# A helical minibinder against a biotin carboxyl carrier protein

The binder covers a patch of strands and loops on the biotin carboxyl carrier protein of acetyl-CoA carboxylase from *Thermobifida fusca*. This surface mixes aromatic rings and prolines with charged side chains. The binder has 93 residues and meets it with helices 3 and 4.

Target sequence: MPATRVITSPVSGHFYRRPKPDAPPFVEEGQRVEAGQTIGMVEAAKQFTEVKSVSSGTLAEFAVHDRQKLAEGDTIARIAEP

Starting binder: SLEEHRRRILRFFREMARKSPEIAEDIMALARALEAVPPEELSPEAQMSILEQAFDVVYDAYDATDDEELKELYMRYEYIIVDMLDELRRMLQ

Co-folded model of the target and the binder:
Amino acid sequence: MPATRVITSPVSGHFYRRPKPDAPPFVEEGQRVEAGQTIGMVEAAKQFTEVKSVSSGTLAEFAVHDRQKLAEGDTIARIAEP
Amino acid sequence: SLEEHRRRILRFFREMARKSPEIAEDIMALARALEAVPPEELSPEAQMSILEQAFDVVYDAYDATDDEELKELYMRYEYIIVDMLDELRRMLQ
């Protein structure tokens, strides 16, 4: 079975899946991601900060939805490593 | 320029107010406050303060409605406001 790596929020704020309102999400569930690849953003103090995957693998699921409030350390996504 | 930024913000606020009655009073109050700033006092910080208040108005409006089309519109406004804030932040660097 593949190992699962958890991606957590670096700050308290609100989660956003898209770089722009009319753009597709950074990544979709089931897509391959590389370490360092942006998978979303967190809004804190009216400023967006990119959230990056810590590992390469498949983005198995997002644990949060758009605009969802996050505390620092909250789970955002799970990456399935090959 | 700062005057150009003010004009863009005011145009945007009037558009928001026209399309969303629920935020119109609050947004137009912010528009009047920004419009009233004399040119010699029109700093990036002054404009940022107004934009930050507008973000809060829009953010709360999103949470207050069950209308999915309005939620999408308000989220679009959030992105636009952050972009305008980022432009002003770059002027301060």
């Amino acid at each position: 079975m593949p190992a699962t790596r958890v991606i957590t929020s670096p700050v308290s704020g609100h989660f956003y899946r898209r770089p722009k309102p009319d753009a597709p999400p950074f990544v979709e569930e089931g897509q391959r991601v590389e370490a360092g690849q942006t998978i979303g953003m967190v809004e804190a103090a009216k400023q967006f900060t990119e959230v990056k995957s810590v590992s390469s693998g498949t983005l198995a699921e997002f644990a949060v939805h758009d605009r969802q409030k996050l505390a620092e350390g909250d789970t955002i996504a799970r990456i399935a490593e090959p | 320029s700062l005057e150009e930024h003010r004009r863009r913000i005011l145009r945007f606020f009037r558009e928001m107010a026209r399309k969303s009655p629920e935020i119109a009073e609050d947004i137009m109050a912010l528009a009047r406050a920004l419009e009233a700033v004399p040119p010699e006092e029109l700093s990036p910080e002054a404009q940022m303060s107004i934009l930050e208040q507008a973000f809060d108005v829009v953010y709360d409006a999103y949470d207050a409605t069950d209308d999915e089309e309005l939620k999408e519109l308000y989220m679009r406004y959030e992105y636009i406001i952050v972009d305008m804030l980022d432009e002003l932040r770059r002027m301060l660097q």

Every structure and binding outcome here is predicted, and nothing has been measured. Each mutant is built from and compared with the template, meaning the best design so far. Residues belong to the binder unless assigned to the target.

## Contacts around the target's Arg67 and Lys46

The first mutant combines Glu78 to Asp with Arg89 to Ala. Glu78 hydrogen-bonds to target Tyr16 and forms a salt bridge with target Arg67, while Arg89 hydrogen-bonds to the target backbone at Ala45 and Lys46. The pair is predicted to be affinity-lowering. Asp78 keeps both partners, but Ala89 makes no lasting contact, and Asp63 loses its salt bridge to target Arg67. Either shortened side chain could be responsible.

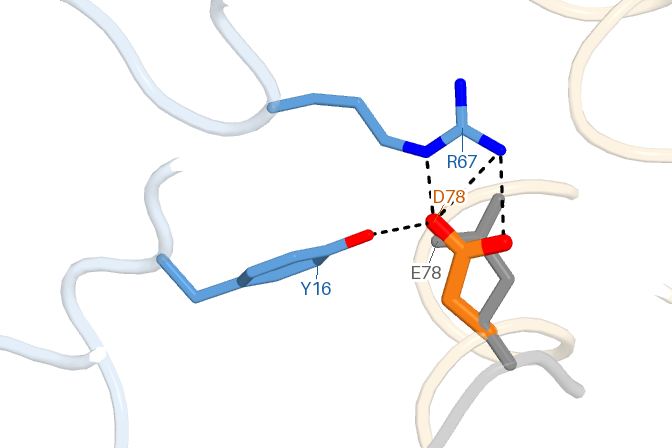
Glu78 to Asp beside target Tyr16 and Arg67, with the old side chain gray, the new one orange and target residues blue. Dashes in these pictures mark polar contacts in a single prediction; some don't hold up in repeat predictions, and the text doesn't count them.

The next substitutions are Glu52 to Tyr and Arg89 to Gln. Glu52 only grazes target Lys46, and Arg89 holds the backbone of the same loop. Relative to the template, this mutant probably binds far worse. No reliable pose emerges, so the cause is uncertain, although glutamine lacks arginine's reach and a tyrosine might crowd the loop.

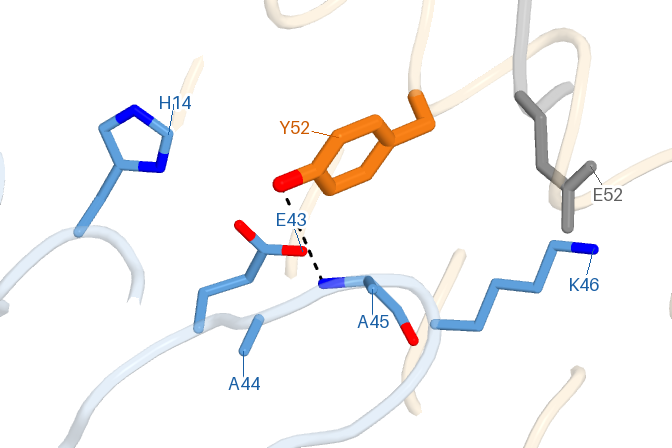
Glu52 to Tyr near target His14, Glu43, Ala44, Ala45 and Lys46.

Phe55 packs against target Glu43 and Lys46, and Tyr59 packs against and hydrogen-bonds to target His14 and Arg67. With Phe55 to Leu and Tyr59 to Arg, binding is likely to be poorer. The pose shifts, and Leu55 hardly reaches the target. Arg59 gains a salt bridge to target Glu43 but sits near the like charge of target Arg67, and the salt bridges from Asp56 and Asp63 disappear. One new ion pair apparently cannot repay these losses.

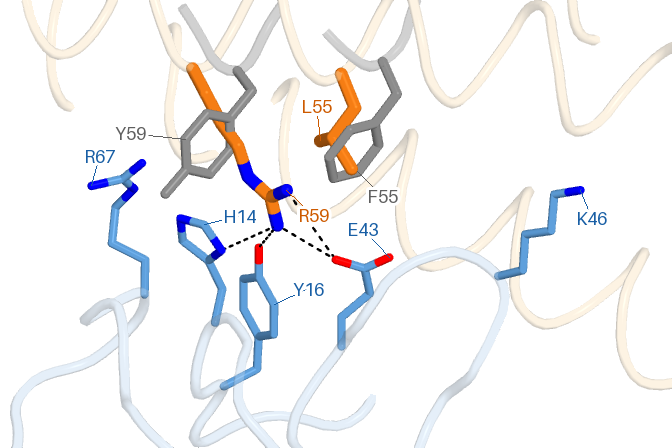
Tyr59 to Arg and Phe55 to Leu with target His14, Tyr16, Glu43, Lys46 and Arg67.

Asp63 to Glu, Arg76 to Asn and Glu78 to Trp alter three salt bridges at once. Asp63 and Glu78 pair with target Arg67, and Arg76 with target Asp22. In the prediction, this mutant falls far short of the template and has no dependable pose. Removing two charges and adding a bulky ring plausibly disrupts the polar network, but the individual effects cannot be separated.

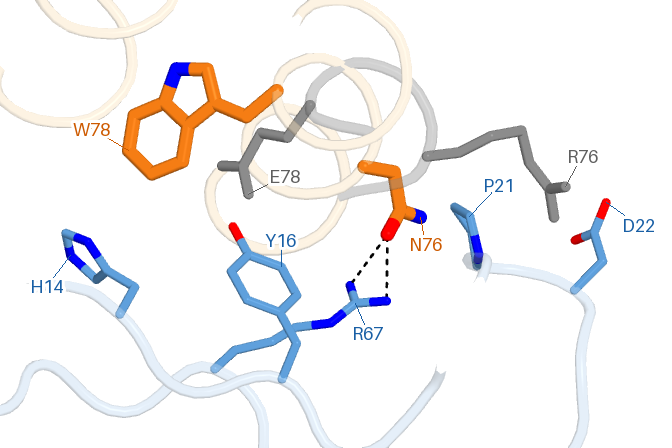
Glu78 to Trp and Arg76 to Asn near target His14, Tyr16, Pro21, Asp22 and Arg67.

## The rim of the interface

The following mutant carries Tyr59 to Met, Arg76 to Leu and Leu85 to Val. The original residues contact, respectively, target His14 and Arg67, target Pro21 and Asp22, and target Lys46. Predicted binding improves, and this mutant becomes the template. Met59 packs on target His14, Leu76 stays on target Pro21, and Val85 just brushes target Lys46. Met75 gains contacts with target Tyr16 and Asp66, even as the hydrogen bonds from position 59 and Arg89 and the salt bridge from position 76 are lost. A flexible methionine may let the helices settle more closely, though none of the three substitutions is tested alone.

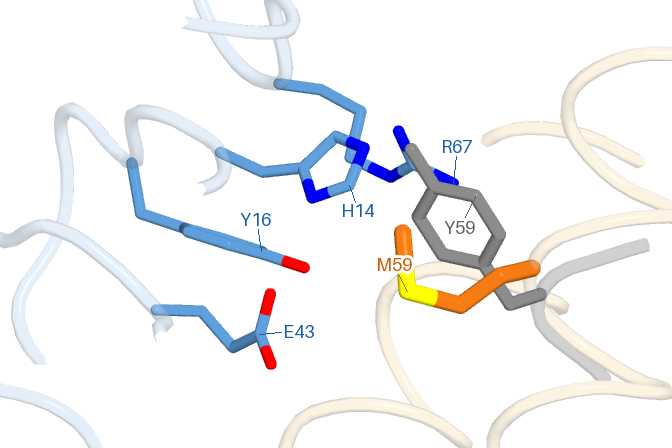
Tyr59 to Met with target His14, Tyr16, Glu43 and Arg67.

In this template, Glu52 packs on target Lys46 and Leu76 on target Pro21. In silico, Glu52 to Lys together with Leu76 to Arg should leave affinity about the same, so the template stands. Both packing contacts persist, and Arg76 restores the salt bridge to target Asp22. That gain may be offset by placing one lysine beside another.

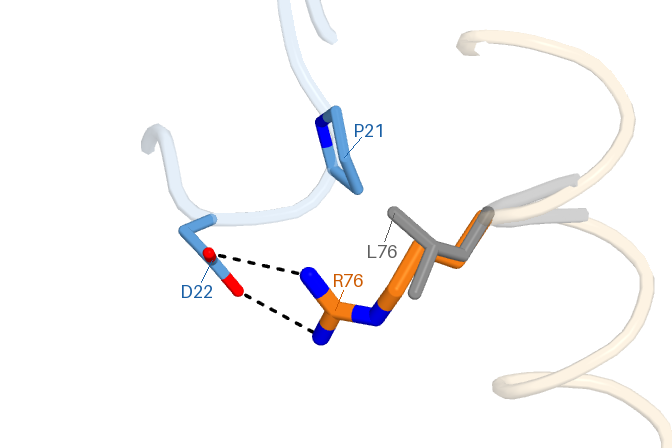
Leu76 to Arg beside target Pro21 and Asp22.

Glu52 to Lys is next paired with Lys19 to Arg, on helix 1, where the lysine has no regular contact with the target. This combination is predicted to lower affinity. Arg19 also makes no steady contact, Lys52 still lies against target Lys46, and Val82 loses its contact with target Gln47. Charge repulsion at position 52 is a reasonable explanation, but an indirect effect of Arg19 remains possible.

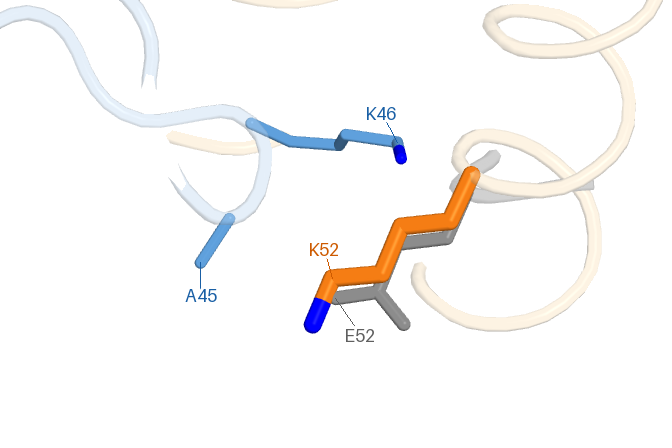
Glu52 to Lys beside target Ala45 and Lys46.

Another mutant combines Glu52 to Trp, Phe55 to Lys and Tyr62 to Glu. Glu52 and Phe55 flank target Lys46, and Tyr62 rests on target Arg67. Compared with the template, it probably binds much more weakly. Without a trustworthy pose, one can only suggest that it suffers from losing two aromatic rings that cover the long side chains of the target's charged residues.

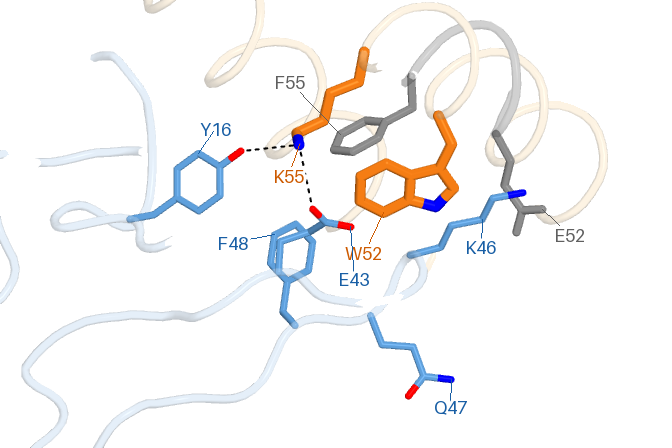
Glu52 to Trp and Phe55 to Lys near target Tyr16, Glu43, Lys46, Gln47 and Phe48.

Met16, on helix 1, has no steady target contact, while Leu76 touches target Pro21. If Met16 to Gln and Leu76 to Arg are made, binding is likely to be better, and both are carried forward. Arg76 again pairs with target Asp22, and Arg89 regains a hydrogen bond to the backbone of target Ala45. Arginine suits this spot because its carbon chain can lie on the proline while its tip reaches the acid. Taken with the two Lys52 mutants, this suggests that Arg76 helps and Lys52 hurts. Gln16 stays off the target, and the contacts reveal no role for it.

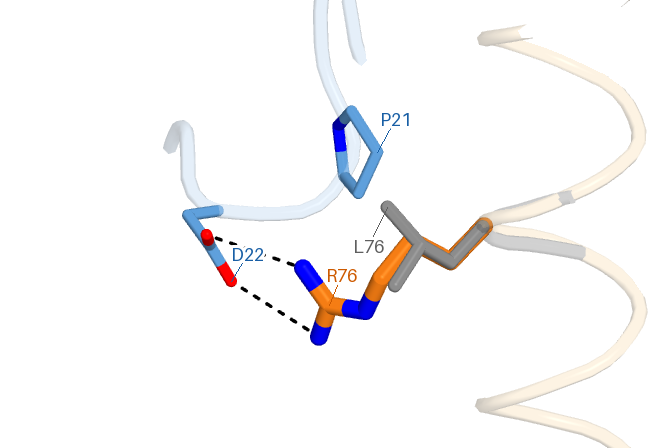
Leu76 to Arg with target Pro21 and Asp22.

## Packing around the target's Lys46 loop

Phe55 to Leu now accompanies Glu78 to Ile. Phe55 covers target Glu43 and Lys46, and Glu78 links target Tyr16 and Arg67. The modelled mutant greatly underperforms the template, and its placement is unresolved. Isoleucine can form neither a hydrogen bond nor a salt bridge through its side chain, and leucine offers less surface than phenylalanine, so both may contribute.

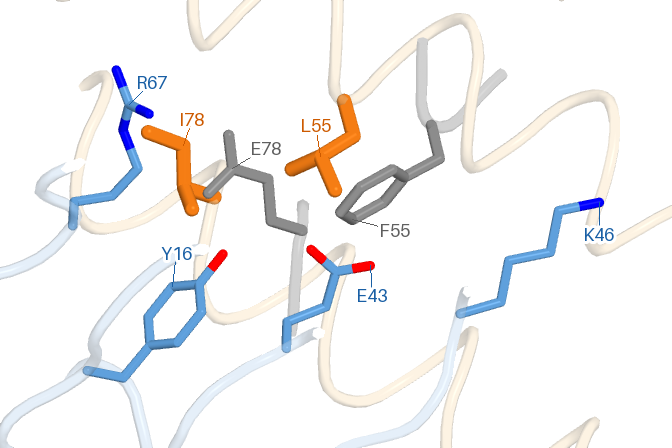
Glu78 to Ile and Phe55 to Leu near target Tyr16, Glu43, Lys46 and Arg67.

Asp56 forms a salt bridge with target Lys46, and Arg89 hydrogen-bonds to the backbone of target Ala45. After Asp56 to His and Arg89 to Ser, predicted binding deteriorates sharply. His56 makes only glancing contact with target Lys46, as does Ser89 with target Gln47. Val85 now packs on the lysine, but that seems little compensation for releasing two polar holds on one loop.

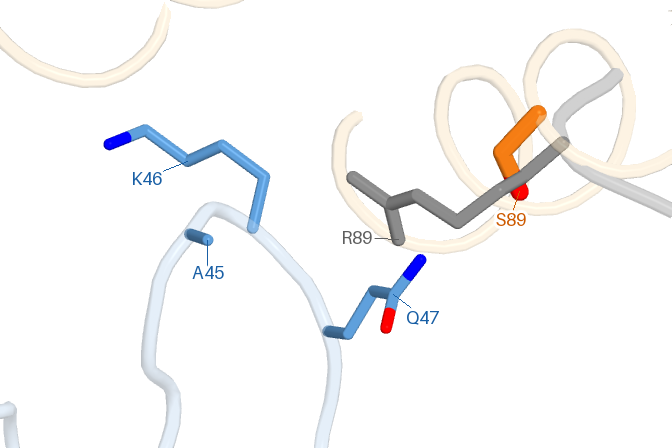
Arg89 to Ser with target Ala45, Lys46 and Gln47.

Val82 packs on target Lys46, Gln47 and Phe48, and Val85 skims target Lys46. By computation, Val82 to Ile with Val85 to Leu should raise affinity, making this the new template. Ile82 packs on target Lys46 and Phe48, Leu85 remains marginal, and Arg89 loses its bond to target Ala45. The contacts alone do not explain the gain. Slightly larger side chains may fill the space better, and leucine is also more at home in a helix than valine.

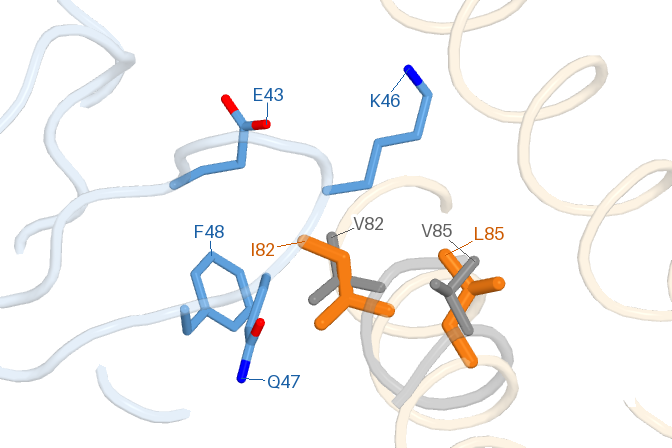
Val82 to Ile and Val85 to Leu with target Glu43, Lys46, Gln47 and Phe48.

## The surface around the target's Tyr16 and Arg67

The next mutant carries Met75 to Phe, Glu78 to Asn and Tyr79 to Trp. Met75 and Glu78 both contact target Tyr16 and Arg67. Tyr79 lies against target Tyr16, Phe48 and the loop from Arg18 to Pro21, hydrogen-bonding to the Arg18 backbone. The set is predicted to be strongly affinity-lowering. Trp79 preserves the packing without the hydrogen bond, Phe75 loses contact with target Asp66, and Asn78 disengages. Target Arg67 pairs with Glu68 and Glu72 while losing Met59, Tyr62 and Asp63, which suggests that its original surroundings matter more than simply having an acid nearby.

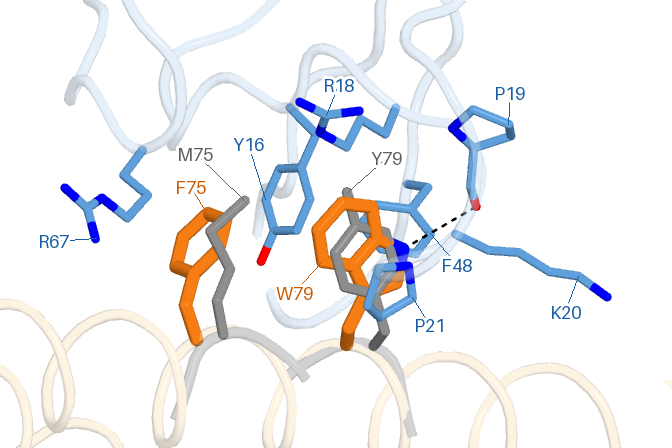
Tyr79 to Trp and Met75 to Phe with target Tyr16, Arg18 to Pro21, Phe48 and Arg67.

Tyr62 packs on target Arg67, whereas Asp86 scarcely meets target Gln47. With Tyr62 to His and Asp86 to Leu, the binder probably binds far worse than the template. His62 keeps its contact and Leu86 reaches target Phe48. However, Tyr79 rearranges its contacts, Met75 leaves target Tyr16, and Arg76 leaves target Pro21. Either substitution may have unsettled helix 4.

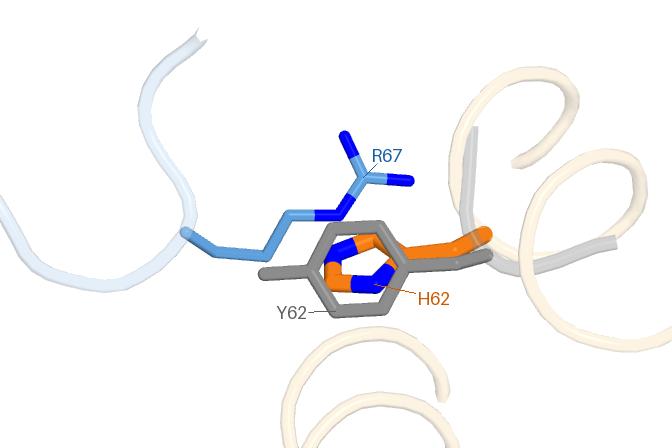
Tyr62 to His beside target Arg67.

Asp63 pairs with target Arg67, and Tyr79 fills the space beside the target's Arg18 to Pro21 loop. If Asp63 to Glu and Tyr79 to Arg are made, binding is likely to be much poorer. Glu63 retains the salt bridge. Arg79 touches target Tyr16, Pro21 and Phe48 but loses the rest of the loop and the backbone hydrogen bond, making it the likelier cause.

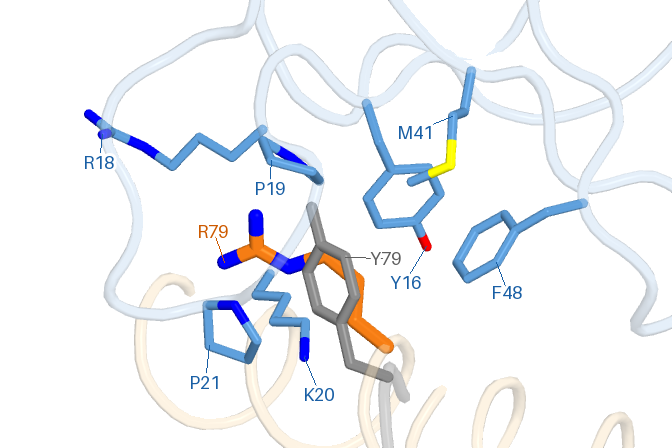
Tyr79 to Arg with target Tyr16, Arg18 to Pro21, Met41 and Phe48.

Tyr62 to Trp and Glu78 to Val both replace residues that contact target Arg67, and Glu78 also bonds to target Tyr16. The resulting binder is predicted to underperform the template by a wide margin. Trp62 still packs on the arginine, but Val78 only grazes the tyrosine. Target Arg67 gains Glu72 as a partner and loses Met59 and Asp63, much as with Asn78. This suggests that the acid at position 78 helps hold it in place.

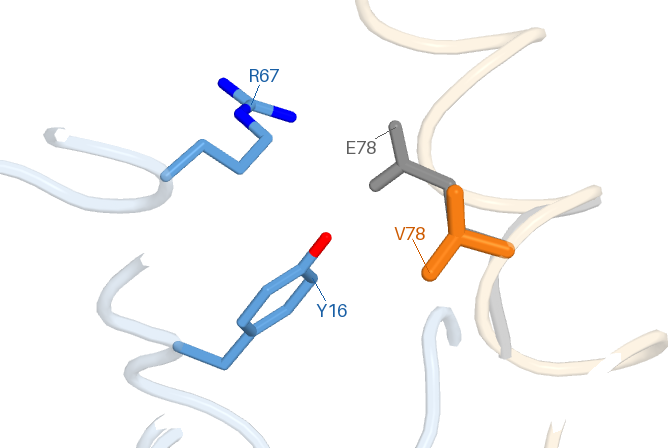
Glu78 to Val beside target Tyr16 and Arg67.

## The resulting design

The best design is the template formed by Val82 to Ile and Val85 to Leu. It has a confidently modelled interface and is predicted to bind far better than the starting binder. Because Arg76 and Leu85 have been restored, it differs only by Met16 to Gln, Tyr59 to Met and Val82 to Ile.

Final binder: SLEEHRRRILRFFREQARKSPEIAEDIMALARALEAVPPEELSPEAQMSILEQAFDVVMDAYDATDDEELKELYMRYEYIIIDMLDELRRMLQ

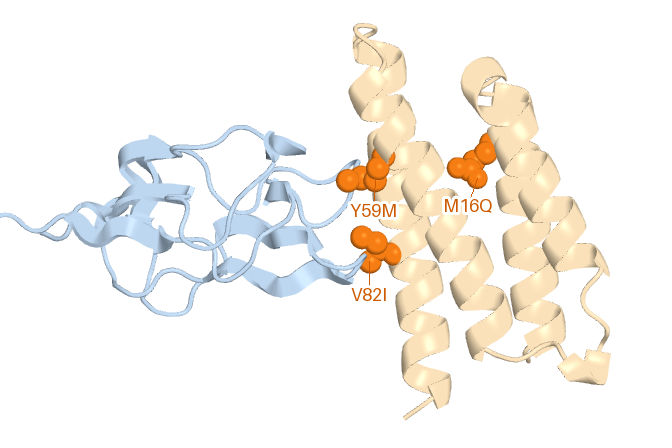
The final complex, with the target pale blue, the binder pale orange and the side chains that differ from the start as orange spheres.

## What the target asks of a binder

Every mutant changes several residues, so these preferences are inferences. The predictions favor surrounding target Arg67 with the acids Glu78 and Asp63 and with packing from Met59, Tyr62 and Met75. Glu78 also serves target Tyr16, and every mutant replacing it fares worse. Tyr79 supplies both a broad ring and a backbone hydrogen bond at the target's Arg18 to Pro21 loop, while Arg76 spans target Pro21 and Asp22.

Around target Lys46, the predictions favor an aromatic Phe55, acids at positions 52 and 56, an aliphatic Ile82 that also reaches target Phe48, and a long Arg89 that reaches the loop backbone. They disfavor positive charge at positions 52 and 59, bulky rings at 52, shorter side chains at 89, and replacement of Phe55, Tyr62 or Tyr79, even by another ring in the case of the two tyrosines.